The target was a YlbF family regulator from Phycisphaerae, and the binder was an antibody Fv. The site was largely helical, formed by two stretches of sequence that presented alanines and proline alongside histidines and several aspartates.

Target sequence: MQGIENLLDQARRLGQSIAQNERVQAFFAARDAVHHDPSAQALLKDYMSHVDKLRGLEAGGKPIEVADKHRLGELEQAMAHNDPLKDLMRTQADYVELMTRVNQALEACLGGGEAAA

Starting Fv: VH: DVQLQESGPSLVKPSQTLSLTCSVTGDSVSSDDWSWIRKFPGNRLEYMGYVRDSGTTTYNPSLKSRISITRDTSKNQYYLDLNSVTTEDTATYYCANVGKQYWGQGTLVTVSA VL: DIVLTQSPATLSVTPGNSVSLSCRASQSVRIYLHWYQQKSHESPRLLIKFRSQLESGIPSRFSGSGSGTDFTLSINSVETEDFGMYFCQQTGSSPYTFGGGTKLEIK

The predicted pose of the binder on its target:
């Protein structure tokens, strides 16, 4: 029990450091801005709904129609011209890159501990 | 039409809890973020905090453990409780949905012995 | 906390002339700077969001510019209805903060 509680305490401290990171805070600000902007929120919902539709077609082995590809392009173009959504897309990419690197560092310690020893 | 109306006491004694109600008509308190903002004498504005559609709250750290924002979806109201007030809490208090830009008229609360 | 410094504190203008109001942030708020107008005995009214987006129903004589730490609200050809207080507000960092305001008054 002592070791598990110590691991959880360290995980919480890491989470707090991640939450204070500039990339993470920028991503949270963009996400909140979209949530509070009705036109941005509506456009994001349309985009996600359409992406879910396309994923469902692929999972069911169904073709993606030309009209579906065209609609995706229109939504992506509209998002690129909406300031808070454009910022959300960029900050999300930075956030994912950061989290990928954090996860890789953790995995390296686990794999490095096994392999490098 | 969406309307927000603040209600509560206009005078509160130091060390007491300031309790305000925002009554919302024309929209649901469960579907958006709902804020409390105050304006001090001298025209300084302070964003006090908000309750999200999820029910999660975010508070200004300057108010820390003194502030509580809650809601009652059956009455379509949300509330501000500010504990242990001092004369420095004298202000006009606004309830607002800042995303859709709905604001109450504001209510002056004076903290005085 | 991010401090927003507005200048000038008071701006006197003859109707028909154009003005610019300044808001400077103590650290970058990127695009998350908004402008409000507040007249006596009224609630704040959003004019500009995300530094430069005109809110629906706001006259086109209002415009915003800037990014990062330096922001400007411009009013082209001020009308008598424009007199009052102007506040900038940031949502780039928690807690959200307001500037101290600029009073726009008739010259």
């Amino acid at each position: 029990m002592q070791g598990i509680e110590n691991l959880l305490d360290q995980a919480r401290r890491l989470g707090q450091s991640i939450a204070q990171n500039e990339r993470v805070q920028a991503f949270f600000a963009a996400r909140d801005a979209v949530h509070h902007d009705p036109s941005a929120q509506a456009l994001l919902k349309d985009y996600m709904s359409h992406v879910d539709k396309l994923r469902g077609l692929e999972a069911g082995g169904k073709p993606i129609e030309v009209a579906d590809k065209h609609r995706l392009g229109e939504l992506e173009q509209a998002m690129a011209h909406n300031d808070p959504l454009k910022d959300l897309m960029r900050t999300q990419a930075d956030y994912v890159e950061l989290m990928t690197r954090v996860n890789q560092a953790l995995e390296a310690c686990l794999g490095g501990g096994e392999a490098a020893a | 039409d969406v309307q927000l109306q603040e209600s509560g006491p206009s005078l509160v004694k130091p060390s007491q809890t300031l309790s305000l109600t925002c009554s919302v008509t024309g929209d649901s308190v469960s579907s958006d973020d709902w804020s409390w903002i105050r304006k001090f004498p001298g025209n300084r504005l302070e964003y006090m905090g908000y309750v999200r559609d999820s029910g999660t709250t975010t508070y200004n750290p300057s108010l820390k453990s003194r502030i509580s924002i809650t809601r009652d979806t059956s009455k379509n109201q949300y509330y501000l409780d500010l504990n242990s007030v001092t004369t420095e809490d004298t202000a006009t208090y606004y309830c607002a949905n800042v995303g859709k830009q709905y604001w109450g008229q504001g209510t002056l609360v004076t903290v005085s012995a | 906390d991010i401090v927003l410094t507005q200048s000038p504190a008071t701006l006197s203008v003859t109707p028909g002339n154009s003005v610019s109001l300044s808001c400077r942030a103590s650290q970058s708020v990127r695009i998350y700077l908004h402008w409000y107008q507040q007249k006596s005995h009224e609630s704040p009214r959003l004019l500009i969001k995300f530094r430069s987006q005109l809110e629906s129903g706001i006259p086109s004589r209002f415009s915003g510019s800037g990014s990062g730490t330096d922001f400007t609200l411009s009013i082209n050809s001020v009308e008598t209805e424009d007199f009052g207080m102007y506040f900038c507000q940031q949502t780039g960092s928690s807690p959200y903060t307001f500037g101290g305001g600029t009073k726009l008054e008739i010259k």

All structures and changes in binding described here were computed, with nothing measured at the bench. Numbering runs sequentially along each chain rather than following an antibody scheme. Binder residues carry a VH or VL label, and unlabelled residues belong to the target.

## Trial 1: VH K100M + VL S93L

VH K100M + VL S93L made predicted binding stronger. VL Ser93, in CDR-L3, had no steady contact, whereas leucine reached the target's Gln25. VH position 100, in CDR-H3, had no lasting contact as either lysine or methionine. Elsewhere, VH Val98 came to rest against His36, and VL Ile31 against Pro84. The added packing was a plausible explanation, though neither substitution was tested alone. Both were carried forward.

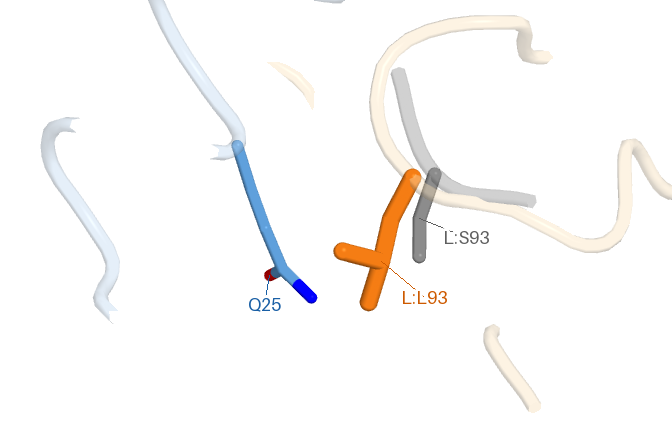
VL S93L beside Gln25, with the old side chain in gray, the new one in orange and the target in blue. These views use one predicted model apiece and draw its polar contacts as dashes; some don't hold up in repeat predictions, and the text doesn't count them.

## Trial 2: VL F50Y

Were VL F50Y adopted, the target was predicted to be held more weakly than by the best design so far. VL Phe50, in CDR-L2, lay against Ala33, Asp37 and Pro84. Tyrosine kept the packing with Ala33 and Pro84 and hydrogen-bonded to Asp37 and the Ala33 backbone, but VL Ile31 lost Pro84. The new bonds may not have repaid the lost packing and the cost of stripping water from a hydroxyl. Phenylalanine stayed.

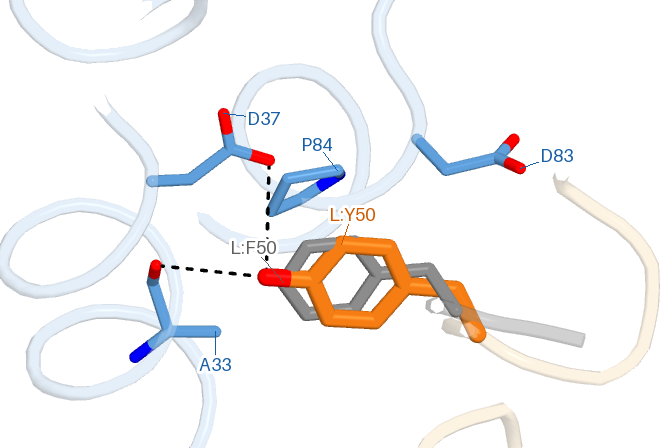
VL F50Y with the target's Ala33, Asp37, Asp83 and Pro84.

## Trial 3: VH D33S + VL F50Y

Given VH D33S + VL F50Y, the variant was expected to fall far short of the best design so far. VH Asp33, in CDR-H1, had packed against His36 and hydrogen-bonded to it, while the shorter serine hardly reached it. VL Tyr50 contacted Ala33 and Pro84 but not Asp37, which also lost its salt bridge to VL Lys49. A new hydrogen bond from VH Asp53 to His35 apparently could not compensate, and the pair was dropped.

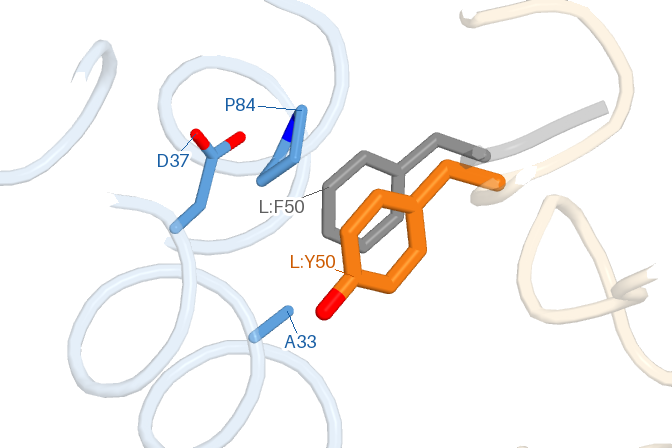
VL F50Y with the target's Ala33, Asp37 and Pro84.

## Trial 4: VH V98T + VL I31Y

Following VH V98T + VL I31Y, the modelled complex was much less stable. In CDR-H3, threonine packed against His36 as valine had. In CDR-L1, VL Ile31 had rested on Asp83 and Pro84. Tyrosine traded Pro84 for Asp87 and hydrogen-bonded to the Asp83 backbone. VH Asp53 gained a bond to His35, but VL Arg30 lost its bond to the Ala26 backbone. The bulky ring may have shifted the loop, although threonine could also have contributed. Neither was kept.

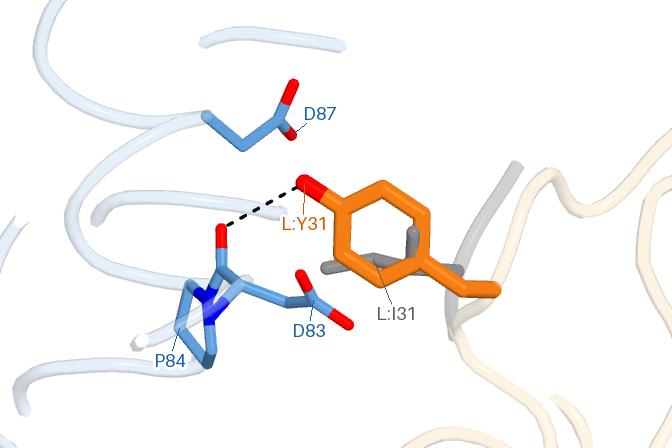
VL I31Y with the target's Asp83, Pro84 and Asp87.

## Trial 5: VL R30Q + F50M

VL R30Q + F50M made predicted binding far weaker. VL Arg30, in CDR-L1, had packed against Ala26, bonded to its backbone and formed a salt bridge with Asp87, despite the nearby positive charge of Arg90. The variant could not be placed reliably, so its contacts were unknown. Removing that arginine's charge together with the VL Phe50 ring probably cost too much, and both original residues stayed.

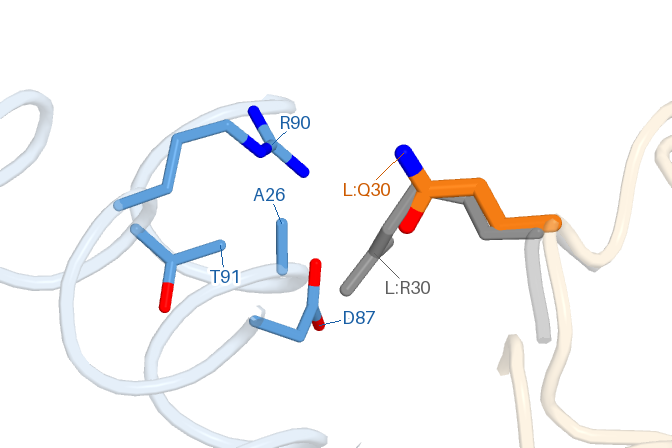
VL R30Q overlaid on the earlier design's pose, with Ala26, Asp87, Arg90 and Thr91.

## Trial 6: VH V98T + VL R30Y

With VH V98T + VL R30Y in place, the target was predicted to be held much more weakly. No trustworthy binding arrangement emerged. Tyrosine could not reproduce the salt bridge from VL Arg30 to Asp87, and threonine put a hydroxyl where VH Val98 had met His36. Either change might have mattered, and both were discarded.

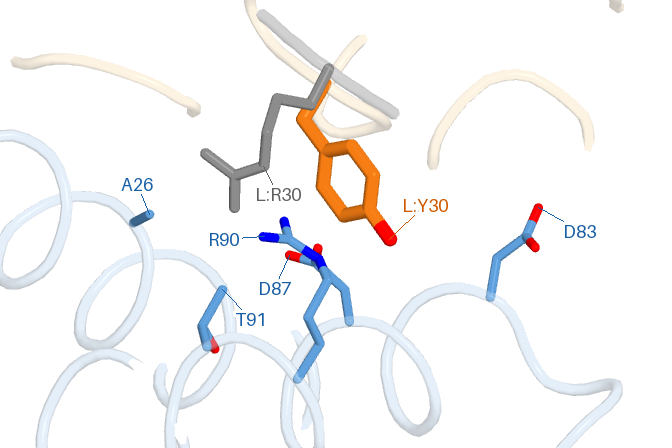
VL R30Y overlaid on the earlier design's pose, with Ala26, Asp83, Asp87, Arg90 and Thr91.

## Trial 7: VL K49H + Q53L

Given VL K49H + Q53L, expected binding fell well below that of the best design so far. VL Lys49, a framework residue, had formed a salt bridge with Asp37, which the shorter, mostly neutral histidine only grazed. In CDR-L2, leucine packed against Pro84 where glutamine had merely brushed it and Asp83, but VL Ile31 lost its own Pro84 contact. The pair seemed to give up a salt bridge for little net packing and was not kept.

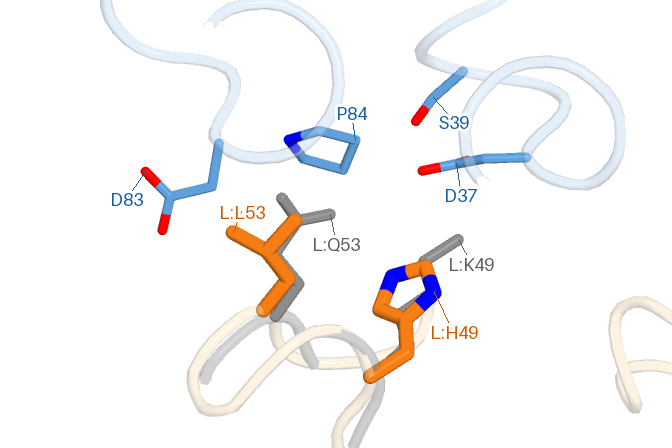
VL K49H + Q53L with the target's Asp37, Ser39, Asp83 and Pro84.

## Trial 8: VH D33N

Following VH D33N, the complex was computed to be far less stable. Asparagine still packed against His36, but the aspartate's hydrogen bond was gone. Because the two side chains are nearly the same size, this single substitution suggested that the histidine needed a charged acceptor, and that shape alone was insufficient. Aspartate was retained.

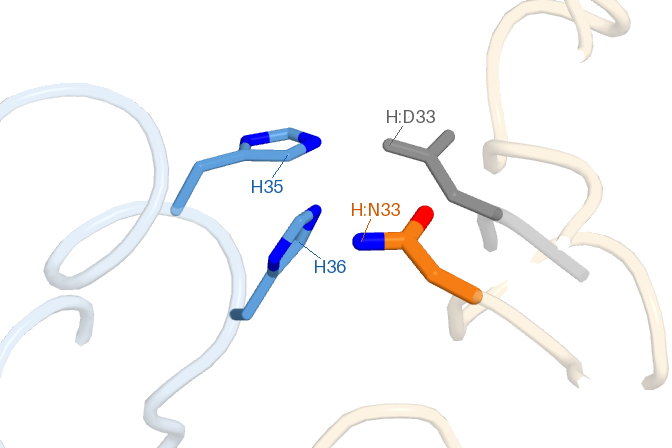
VH D33N with the target's His35 and His36.

## Trial 9: VH G99D + VL I31L

VH G99D + VL I31L sharply weakened predicted binding. VH Gly99, in CDR-H3, had only skimmed His36, while VL Ile31 had packed against Asp83 and Pro84. The variant's placement was too uncertain for contacts to explain the result. Replacing glycine can strain a loop, and leucine branches differently from isoleucine, but these remained guesses. Neither substitution was adopted.

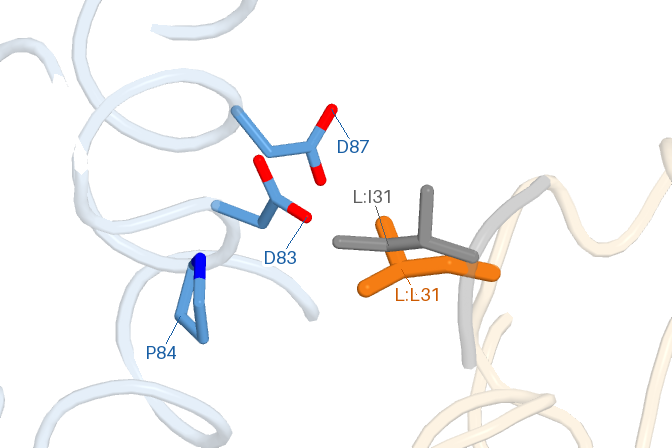
VL I31L with the target's Asp83, Pro84 and Asp87.

## Trial 10: VL F50Y + T91G

Were VL F50Y + T91G adopted, a weaker hold on the target was expected. Tyrosine hydrogen-bonded to Asp37 and packed against it and Pro84, but gave up Ala33. In CDR-L3, glycine was as marginal a neighbor of Ala29 as threonine had been. VL Ile31 also lost Pro84, and VL Tyr32 lost Ala30. Again, a hydrogen bond appeared to be a poor exchange for nonpolar packing, and the pair was set aside.

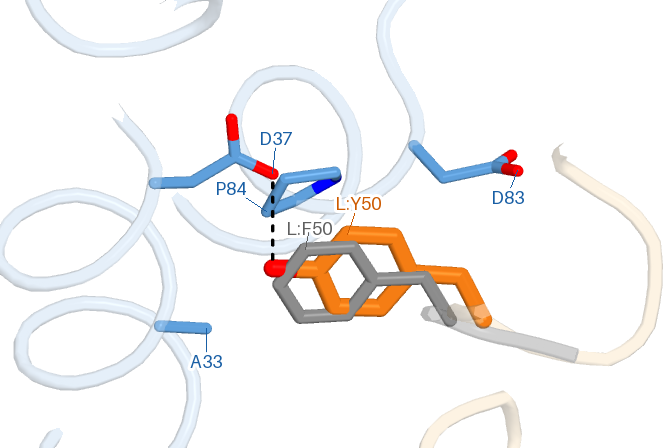
VL F50Y among the target's Ala33, Asp37, Asp83 and Pro84.

## Trial 11: VH V98A

Given VH V98A, the variant was expected to surpass the best design so far in binding the target. Alanine preserved valine's contact with His36, and VH Tyr50, in CDR-H2, now packed against that histidine too. The smaller side chain may have let His36 settle more snugly against VH, outweighing the loss of the salt bridge between VH Arg52 and Asp32. The substitution was carried forward.

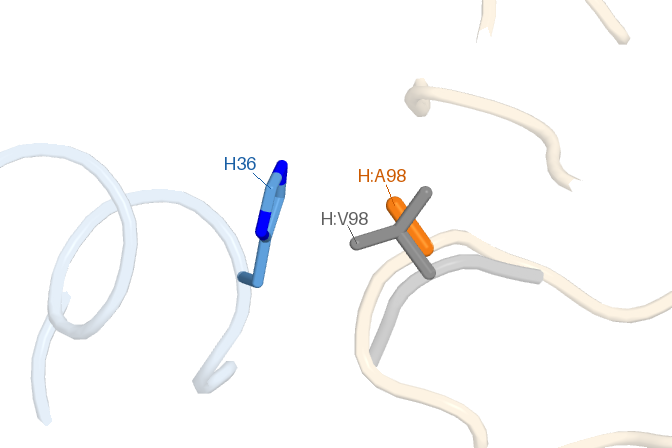
VH V98A beside the target's His36.

## Trial 12: VL Y32F + T91I

Following VL Y32F + T91I, the modelled complex was more stable. In CDR-L1, phenylalanine gave up tyrosine's hydrogen bond to Asp87, kept the packing with Ala30, Ala33 and Asp87, and added Pro84. VL Ile91 packed against Ala33, whereas threonine had scarcely reached Ala29. Both changes plausibly suited this nonpolar patch of alanines and proline, though their separate contributions were unknown. Both were kept.

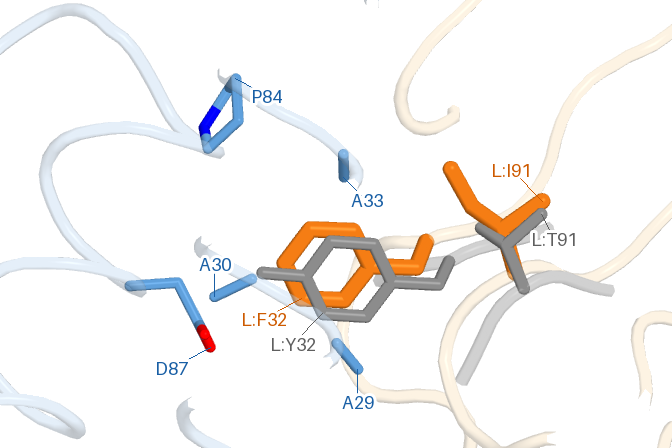
VL Y32F + T91I with the target's Ala29, Ala30, Ala33, Pro84 and Asp87.

## Trial 13: VL F50I + L93I

VL F50I + L93I made predicted binding much weaker. VL Ile50 kept Pro84 but lost Ala33 and Asp37, and VL Ile93 no longer held Gln25. VL Ile31 lost its packing with Pro84, as did VL Lys49 with Asp37, and VH Gln101 lost a hydrogen bond to the His36 backbone. Asp32 gained a hydrogen bond from VH Tyr50 and a salt bridge from VH Arg52, though the latter also approached the like-charged Arg31. Isoleucine, which branches close to the backbone, seemed to lack the necessary reach, and the pair was dropped.

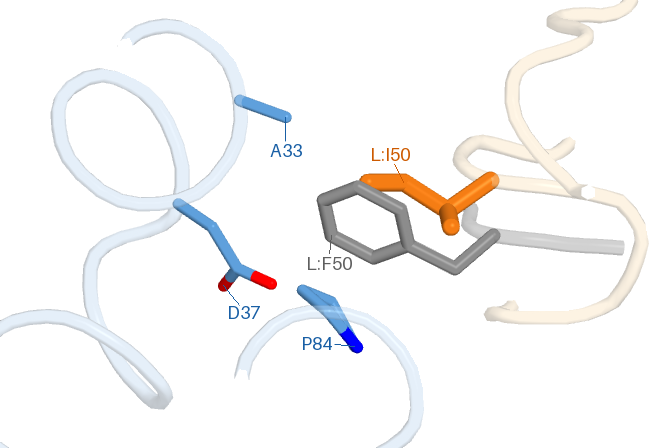
VL F50I with the target's Ala33, Asp37 and Pro84.

## Trial 14: VL I31R + G92L

With VL I31R + G92L in place, the target was predicted to be held far more weakly. VL Ile31 had lain against Asp83 and Pro84, and VL Gly92, in CDR-L3, had lightly touched Ala29. Arginine might seem a natural partner for the nearby aspartates, but the variant had no dependable placement from which to read contacts. Crowding by either larger side chain was one possibility. Neither was retained.

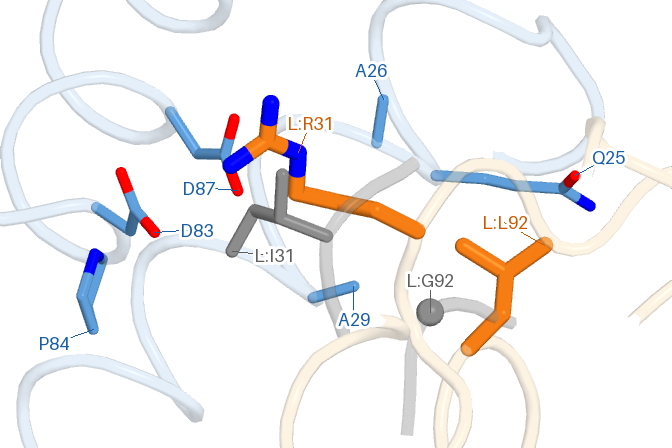
VL I31R + G92L with the target's Gln25, Ala26, Ala29, Asp83, Pro84 and Asp87.

## Trial 15: VH A98G

Given VH A98G, the variant was expected to fall short of the best design so far. Without alanine's methyl group, the position made only faint contact with His36, and VH Gln101 lost its bond to that residue's backbone. VH Arg52 regained its salt bridge with Asp32 and VH Asp53 bonded to His35, but these apparently mattered less than the fit around His36. Glycine may also have loosened the loop. Alanine stayed.

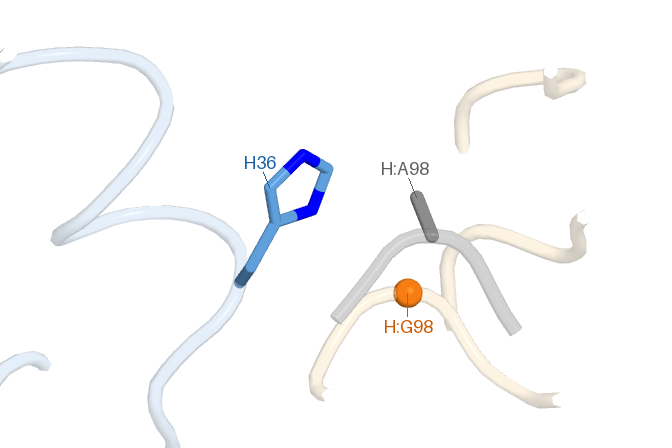
VH A98G beside the target's His36.

## The resulting design

The best design overall came from trial 12. It carried VH V98A + K100M and VL Y32F + T91I + S93L, and was predicted to bind far better than the starting Fv, with a confidently modelled interface.

Final Fv: VH: DVQLQESGPSLVKPSQTLSLTCSVTGDSVSSDDWSWIRKFPGNRLEYMGYVRDSGTTTYNPSLKSRISITRDTSKNQYYLDLNSVTTEDTATYYCANAGMQYWGQGTLVTVSA VL: DIVLTQSPATLSVTPGNSVSLSCRASQSVRIFLHWYQQKSHESPRLLIKFRSQLESGIPSRFSGSGSGTDFTLSINSVETEDFGMYFCQQIGLSPYTFGGGTKLEIK

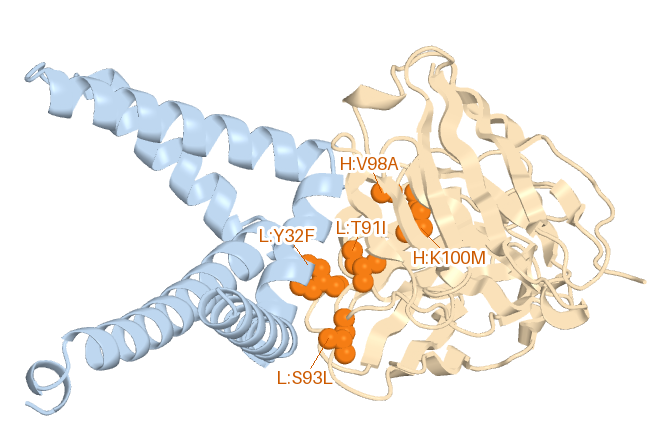
The final complex, with the target in pale blue, the binder in pale orange and the side chains that differ from the start as orange spheres.

## What this target wants

The predictions favored nonpolar packing over Ala30, Ala33 and Pro84, supplied by phenylalanines at VL 32 and 50 and isoleucines at VL 31 and 91, with VL Leu93 reaching Gln25. Around His36, they favored a carboxylate at VH 33 and a small side chain at VH 98, where alanine outdid both valine and glycine, supported by VH Tyr50 and VH Gln101. Positive charges completed the modelled interface, pairing VL Arg30 with Asp87, VL Lys49 with Asp37 and VL Arg51 with Asp83.

The clearest things to avoid, each tested alone, were asparagine at VH 33, tyrosine at VL 50 and glycine at VH 98. Replacing VL Arg30, VL Ile31 or VL Lys49, or enlarging VH Gly99 or VL Gly92, was also disfavored, though only ever tried alongside another substitution. Overall, the predictions favored a close fit around His36 and the nonpolar patch over extra polar contacts gained at its expense.